Designing a minibinder against an LprI-like protein from Croceicoccus marinus

The target is a lysozyme inhibitor LprI-like N-terminal domain-containing protein from Croceicoccus marinus, possibly represented here by a single domain. The site is a mostly helical surface that includes a short loop.

Target sequence: MATQAGPCADAVTQTDLNLCSMKEYEAADAELNAAWRDLRDVAKQRGMSDSLLKAQRAWIAFRDAHCETVAARYAGGSIVPLIANRCMTELTEARSAQLRELAHTN

Starting minibinder, 71 residues: LDFLFMHLYPFLSAESRPEVRQILERAGPDSPLYQRVRAAVQRGDFSEARRLLAEAMEDPEQRERFLNRLQ

Backbone model:
């Protein structure tokens, strides 16, 4: 298998896959930050800031620990950054959708 | 150089990434700090890697910023 679909379609070496997945995670993280700022502003206006902050801190701790566990299965291998970045991206994109939903529906 | 940093990247905040890169560059690949961080990363112990890097930060405010993952 030479490539994966999407933004990494041209990446063929492990080094290129690791770099490309890093850029994918950067984009997911940027969207999370935007979603977080928007929801935080809404929560402040509605007096929900304490519970929201607690939830986000718990989620960050979960994401980090989970993806460390997933990556540890490949410990010592050059694939580890790819596995970690993909794990982080998937969880971060899902969280962004949740934050956008909370900001939008109430 | 870039290899070790790429392994750490997903587990660092955006603010911490330049600081960690600088710490590792100043220490150099033969330093005890670099070797210990590399060993931790190679066994998948990213928490230990972060702890070792935090210990290299003498400034408590720098250390606190390093450990803060909320943006």
């Amino acid at each position: 298998m030479a490539t994966q679909a999407g933004p990494c379609a041209d990446a063929v070496t492990q080094t290129d896959l690791n770099l490309c997945s890093m850029k994918e995670y950067e984009a997911a993280d940027a969207e999370l930050n935007a979603a977080w700022r928007d929801l935080r502003d809404v929560a402040k206006q509605r007096g929900m800031s304490d519970s929201l902050l607690k939830a986000q801190r718990a989620w960050i701790a979960f994401r980090d620990a989970h993806c460390e566990t997933v990556a540890a299965r490949y410990a010592g291998g050059s694939i580890v950054p790819l596995i970690a970045n993909r794990c982080m991206t998937e969880l971060t994109e899902a969280r962004s959708a949740q934050l956008r939903e909370l900001a939008h529906t109430n | 150089l870039d290899f070790l940093f790429m392994h750490l990247y997903p587990f660092l905040s955006a603010e911490s990434r330049p600081e960690v890169r600088q710490i590792l560059e100043r220490a150099g690949p033969d330093s005890p700090l670099y070797q210990r961080v590399r060993a931790a990363v190679q066994r998948g112990d990213f928490s230990e890697a972060r702890r070792l890097l935090a210990e290299a930060m003498e400034d408590p405010e720098q250390r606190e910023r390093f450990l803060n993952r909320l943006q």

Nothing here is measured: structures and outcomes alike come from computational prediction. Each step makes one or more swaps in the binder's parent sequence, meaning the best design so far.

Step 1 puts threonine in place of Gln42, whose backbone hydrogen-bonds to that of target Gly76. Predicted target engagement is comparable to that of the parent sequence, which stays. The bond persists, probably because it needs no particular side chain.

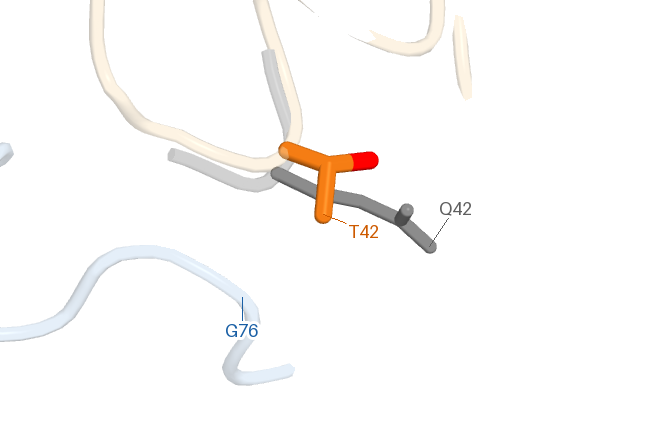
Threonine (orange) in place of Gln42 (gray), beside target Gly76 (blue). Here and below, any dashes link polar atoms that lie close in one sampled model; some don't hold up in repeat predictions, and the text doesn't count them.

Step 2 puts valine in place of His7, which rests on target Val80 and Pro81 from the binder's first helix. Predicted affinity far exceeds the parent's, and the swap is kept. Valine holds the same partners, while binder Phe3 gains target Ser78 and Pro81, and binder Phe5 gains Met22. Contacts with target Asn18, Ala84 and Gly76 lapse. A compact, nonpolar side chain likely seats the helix better on this hydrophobic patch.

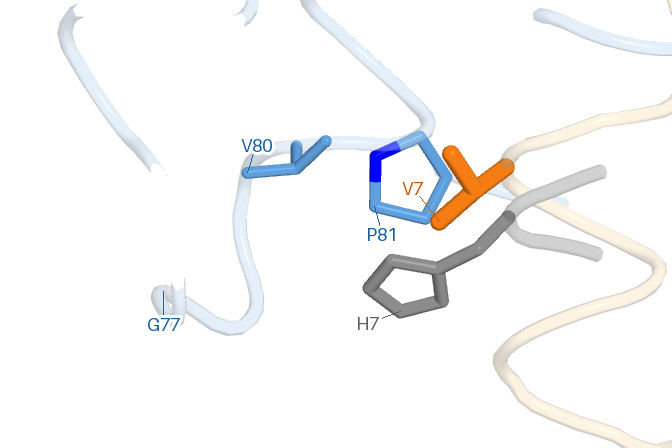
Valine in place of His7, with target Gly77, Val80 and Pro81.

Step 3 tries proline in place of Leu1, which touches target Leu19 and Met22. The variant shows no predicted gain or loss, so leucine stays. Proline reaches only Leu19, suggesting that the terminal contact with Met22 matters little.

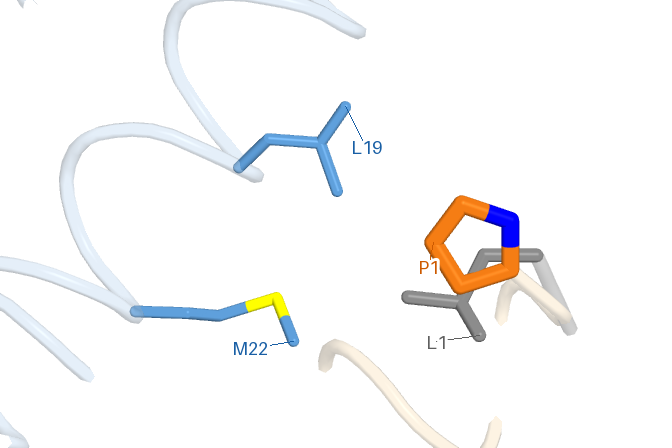
Proline in place of Leu1, with target Leu19 and Met22.

Step 4 puts arginine in place of Phe11, a first-helix residue lying against target Asp64, Cys67, Glu68, Ala84 and Met88. Modelled engagement falls sharply, and the swap is discarded. The binder can no longer be placed reliably. Despite the nearby acids, this partly nonpolar pocket seems to need the ring more than a positive charge.

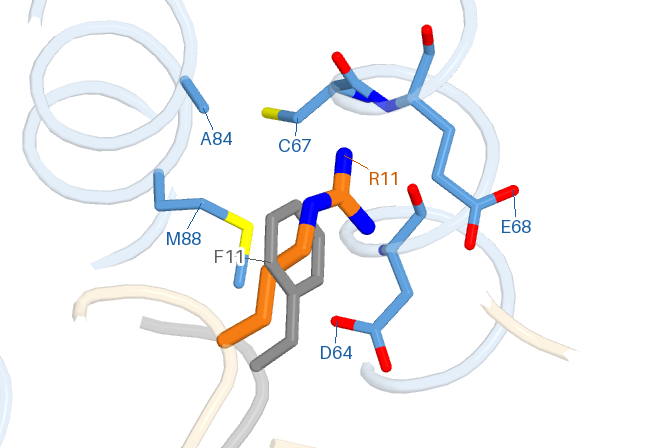
Arginine in place of Phe11, overlaid on the parent's pose, with target Asp64, Cys67, Glu68, Ala84 and Met88.

Step 5 combines phenylalanine in place of Val7 with alanine in place of Pro10. The valine touches target Val80 and Pro81; the proline meets target Tyr25, Asn85 and Met88, with a backbone hydrogen bond to Tyr25. Predicted affinity trails the parent's by a wide margin, and neither swap is kept. No dependable bound arrangement emerges. Added bulk or lost proline packing could be responsible, but this step cannot separate them.

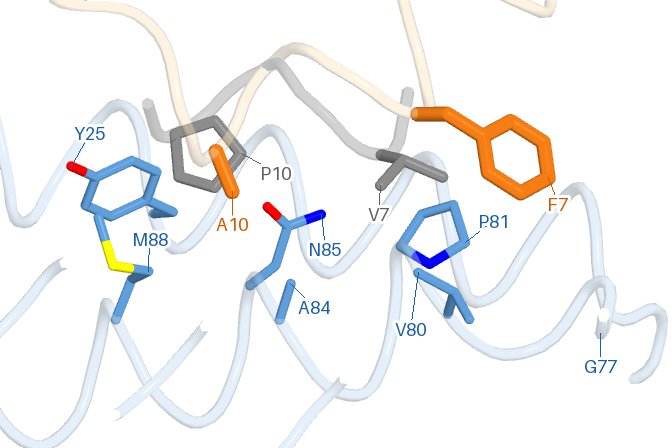
Phenylalanine in place of Val7 and alanine in place of Pro10, with target Tyr25, Val80, Pro81 and Met88.

Step 6 tries serine in place of Phe11, in the pocket around target Cys67, Ala84 and Met88. The variant is dropped, as it is predicted to bind far worse. Its placement is uncertain, plausibly because a small polar group leaves the pocket empty.

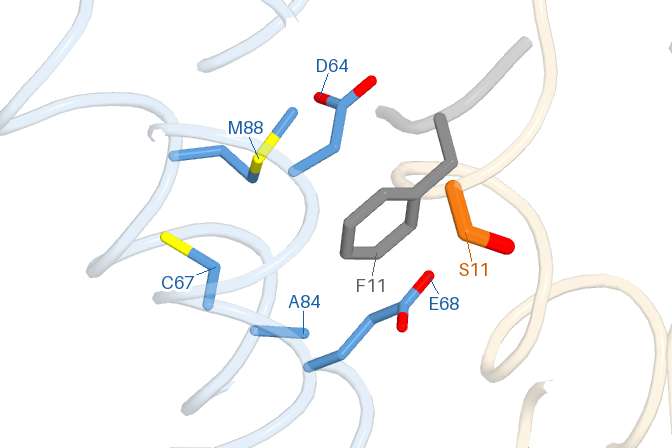
Serine in place of Phe11, with target Cys67, Ala84 and Met88.

Step 7 puts phenylalanine in place of Tyr9, which leans from the first helix onto target Met22 and Tyr25. Predicted engagement improves, and the swap joins the parent sequence. The ring keeps both partners and adds target Glu26; losing the hydroxyl may let it settle closer.

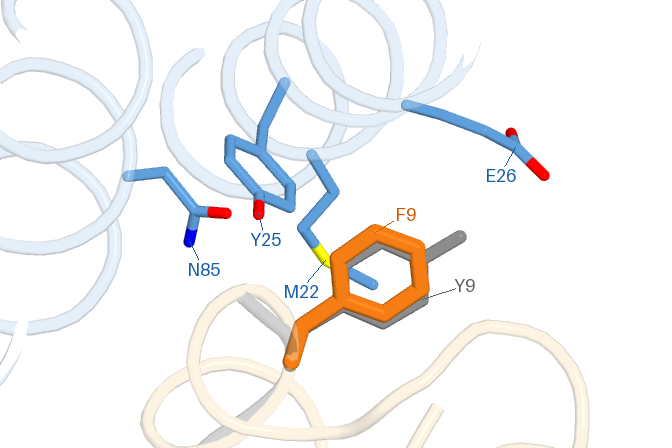
Phenylalanine in place of Tyr9, with target Met22, Tyr25 and Glu26.

Step 8 tries phenylalanine in place of Val7 by itself, against target Val80 and Pro81. Expected affinity trails the parent's, so valine stays. The ring keeps those partners, and contacts form elsewhere with target Ala84, Glu68 and Gly76. However, binder Phe3 leaves target Ser78 and Pro81, and binder Leu1 leaves Leu19. This partly reverses step 2, suggesting that either ring at position 7 shifts the helix unfavorably.

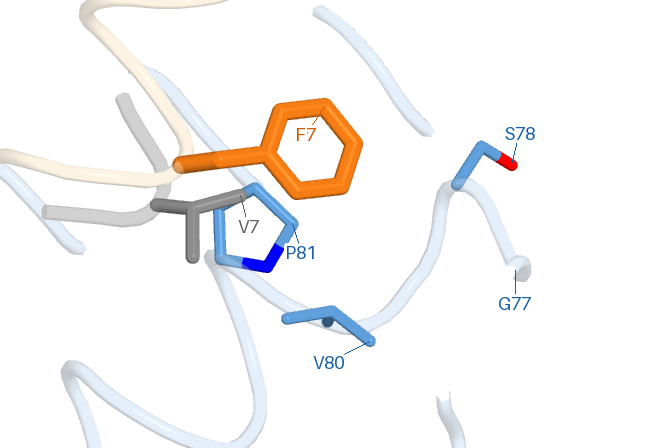
Phenylalanine in place of Val7, with target Ser78, Val80 and Pro81.

Step 9 puts tyrosine in place of Asp45, a loop residue near the likewise negative target Glu68. The variant is a keeper, predicted to bind better. Tyrosine only grazes Glu68, so relief of repulsion is a likelier cause than its own packing. Binder Pro10 also gains target Ala84, while binder Met6 loses a backbone hydrogen bond to target Asn85.

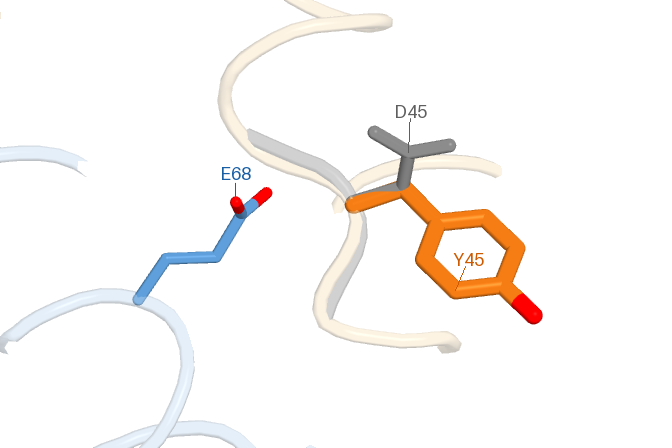
Tyrosine in place of Asp45, with target Glu68.

Step 10 puts tryptophan in place of Val41, a third-helix residue that just brushes target Ala75. Computed engagement is greatly reduced, and valine stays. Tryptophan reaches target Gly76 and Val80, and binder Phe11 gains Glu68. But binder Phe5, Pro10 and Arg17 lose, respectively, packing on target Met22, a hydrogen bond to Tyr25 and a salt bridge to Asp29. The bulky ring may lever the binder off that helix.

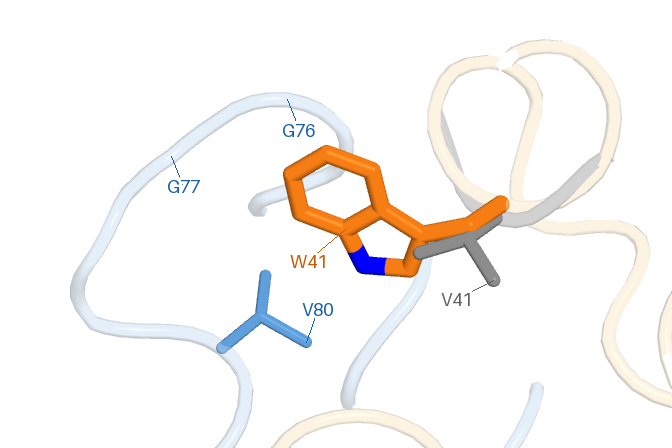
Tryptophan in place of Val41, with target Gly76, Gly77 and Val80.

Step 11 tries isoleucine in place of Phe11, currently against target Asp64, Cys67, Ala84 and Met88. Predicted affinity falls far below the parent's, and the swap is discarded. Isoleucine finds no lasting contact, and binder Phe5 and Pro10 lose interactions too, although the bond to target Gly76 returns. With arginine and serine also disfavored, the ring's size and flatness appear to matter beyond hydrophobicity alone.

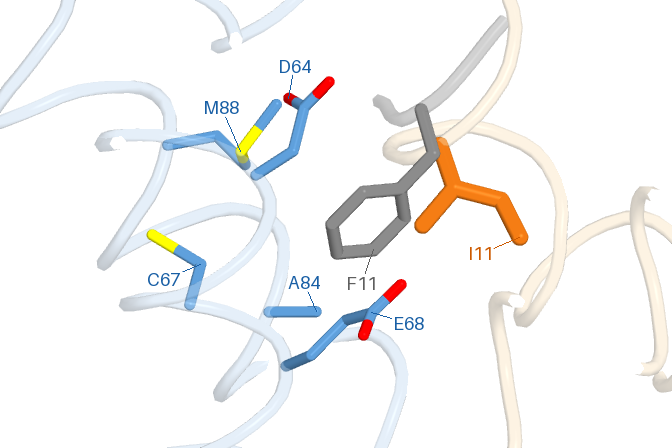
Isoleucine in place of Phe11, with target Asp64, Cys67, Ala84 and Met88.

Step 12 puts isoleucine in place of Phe46, a fourth-helix residue that touches target Glu68 and Ala71 and makes a backbone hydrogen bond to Glu68. The variant neither gains nor loses in predicted binding and is set aside. Isoleucine retains both Glu68 interactions but not Ala71, so this ring seems dispensable.

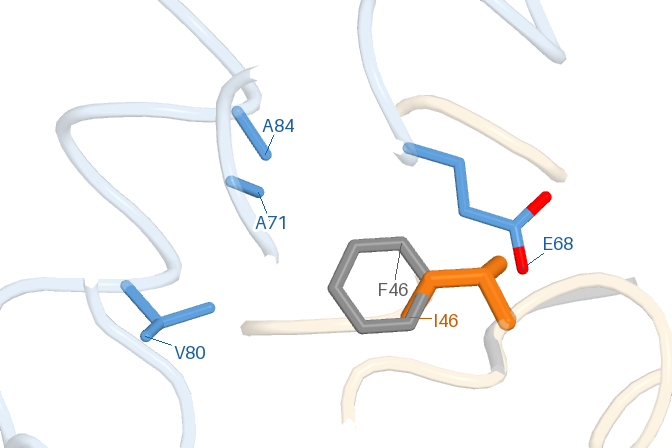
Isoleucine in place of Phe46, with target Glu68 and Ala71.

Step 13 pairs glutamine in place of Met6, which touches target Leu19, Met22 and Pro81, with isoleucine in place of Phe46, beside target Glu68 and Ala71. Modelled engagement improves, and both swaps carry forward. Glutamine keeps Met22 and Pro81, and isoleucine keeps Glu68. Binder Phe11 gains Glu68, while binder Phe5 loses Met22. Since isoleucine alone is neutral, glutamine probably supplies the gain, by itself or in combination; the contacts do not show why.

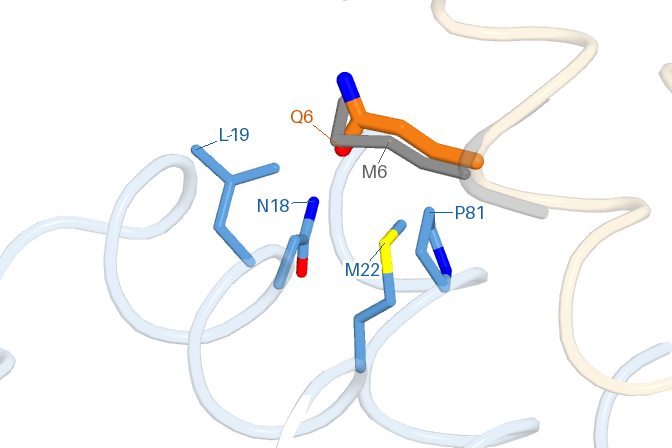
Glutamine in place of Met6, with target Asn18, Leu19, Met22 and Pro81.

Step 14 combines asparagine in place of Arg17, the second-helix salt-bridge partner of target Asp29, with lysine in place of Glu58, a loop residue without stable target contact. Predicted affinity trails the parent's, and neither is kept. Neither new residue holds on to the target. The lost salt bridge is the likely cost, though the charge reversal at position 58 may contribute.

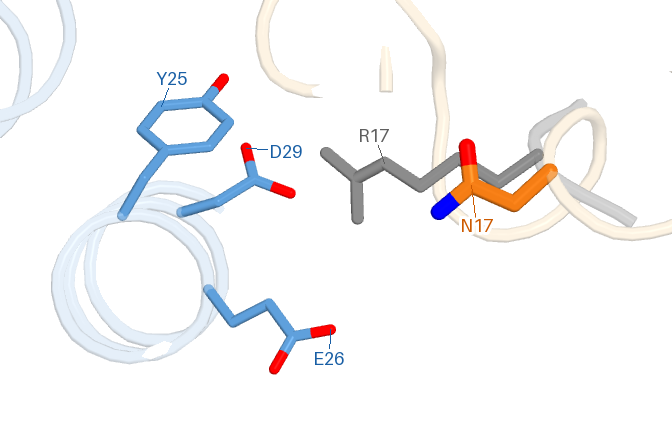
Asparagine in place of Arg17, with target Tyr25, Glu26 and Asp29.

Step 15 tries arginine in place of Gln22, on the binder's second helix and clear of the target. The variant brings no predicted gain or loss, so glutamine stays. Arginine finds no partner either, which probably explains the result.

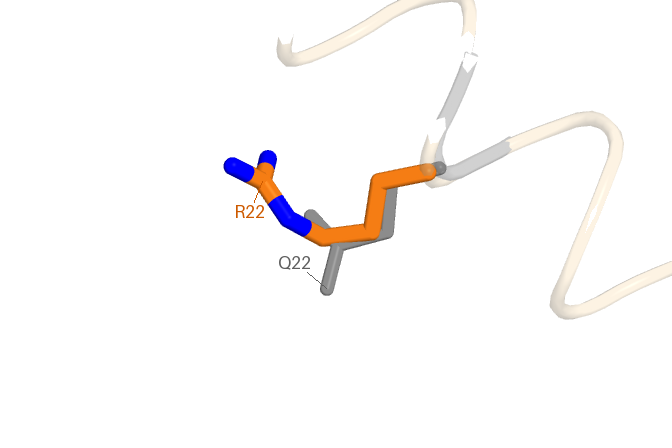
Arginine in place of Gln22, with no target residue near enough to draw.

Step 16 puts alanine in place of Glu25, on the same binder helix and also without a lasting target contact. Predicted engagement is comparable, and the parent sequence stands. Alanine likewise makes none, consistent with a position outside the interface.

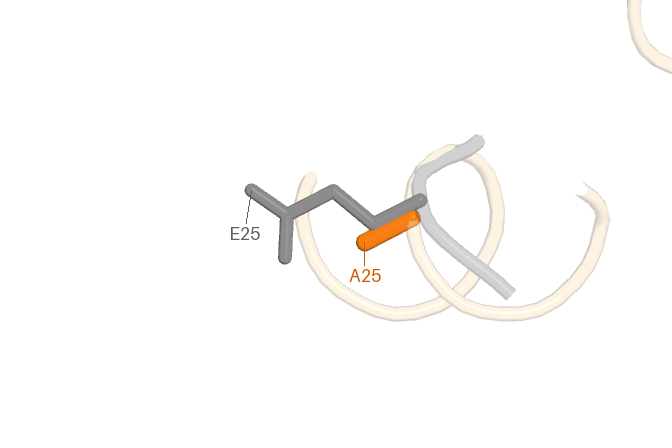
Alanine in place of Glu25, with no target residue near enough to draw.

The best design comes from step 13 and carries Gln6, Val7, Phe9, Tyr45 and Ile46. It is predicted to bind far better than the starting design, with a confidently modelled interface.

Final sequence: LDFLFQVLFPFLSAESRPEVRQILERAGPDSPLYQRVRAAVQRGYISEARRLLAEAMEDPEQRERFLNRLQ

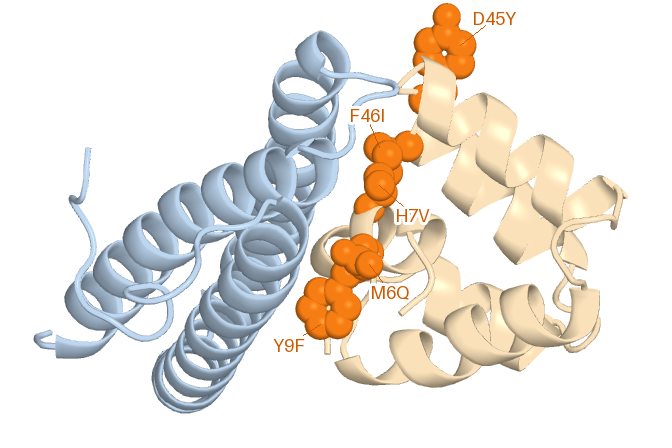
The final complex, with the target pale blue, the binder pale orange and the changed side chains as orange spheres.

The predictions favor an interface carried by the binder's first helix. They call for an aromatic ring at position 11 against target Cys67, Ala84 and Met88, a compact nonpolar residue at 7 against target Val80 and Pro81, and phenylalanine over tyrosine at 9 against target Met22, Tyr25 and Glu26. Binder Phe3 and Pro10 extend this packing, and Gln6 is favored alongside Ile46. Around target Glu68, the favored arrangement is an uncharged residue at binder position 45, with hydrogen bonds from 46 and 47. Binder Arg17 and Arg69 form salt bridges to target Asp29 and Asp64, and binder Leu70 lies on target Trp36, Gln56 and Ile60, though positions 69 and 70 are untested.

The predictions argue against replacing binder Phe11, or placing a ring at 7, tryptophan at 41 or an acid at 45. Pro10 and Arg17 also look worth keeping, although that evidence comes only from paired swaps.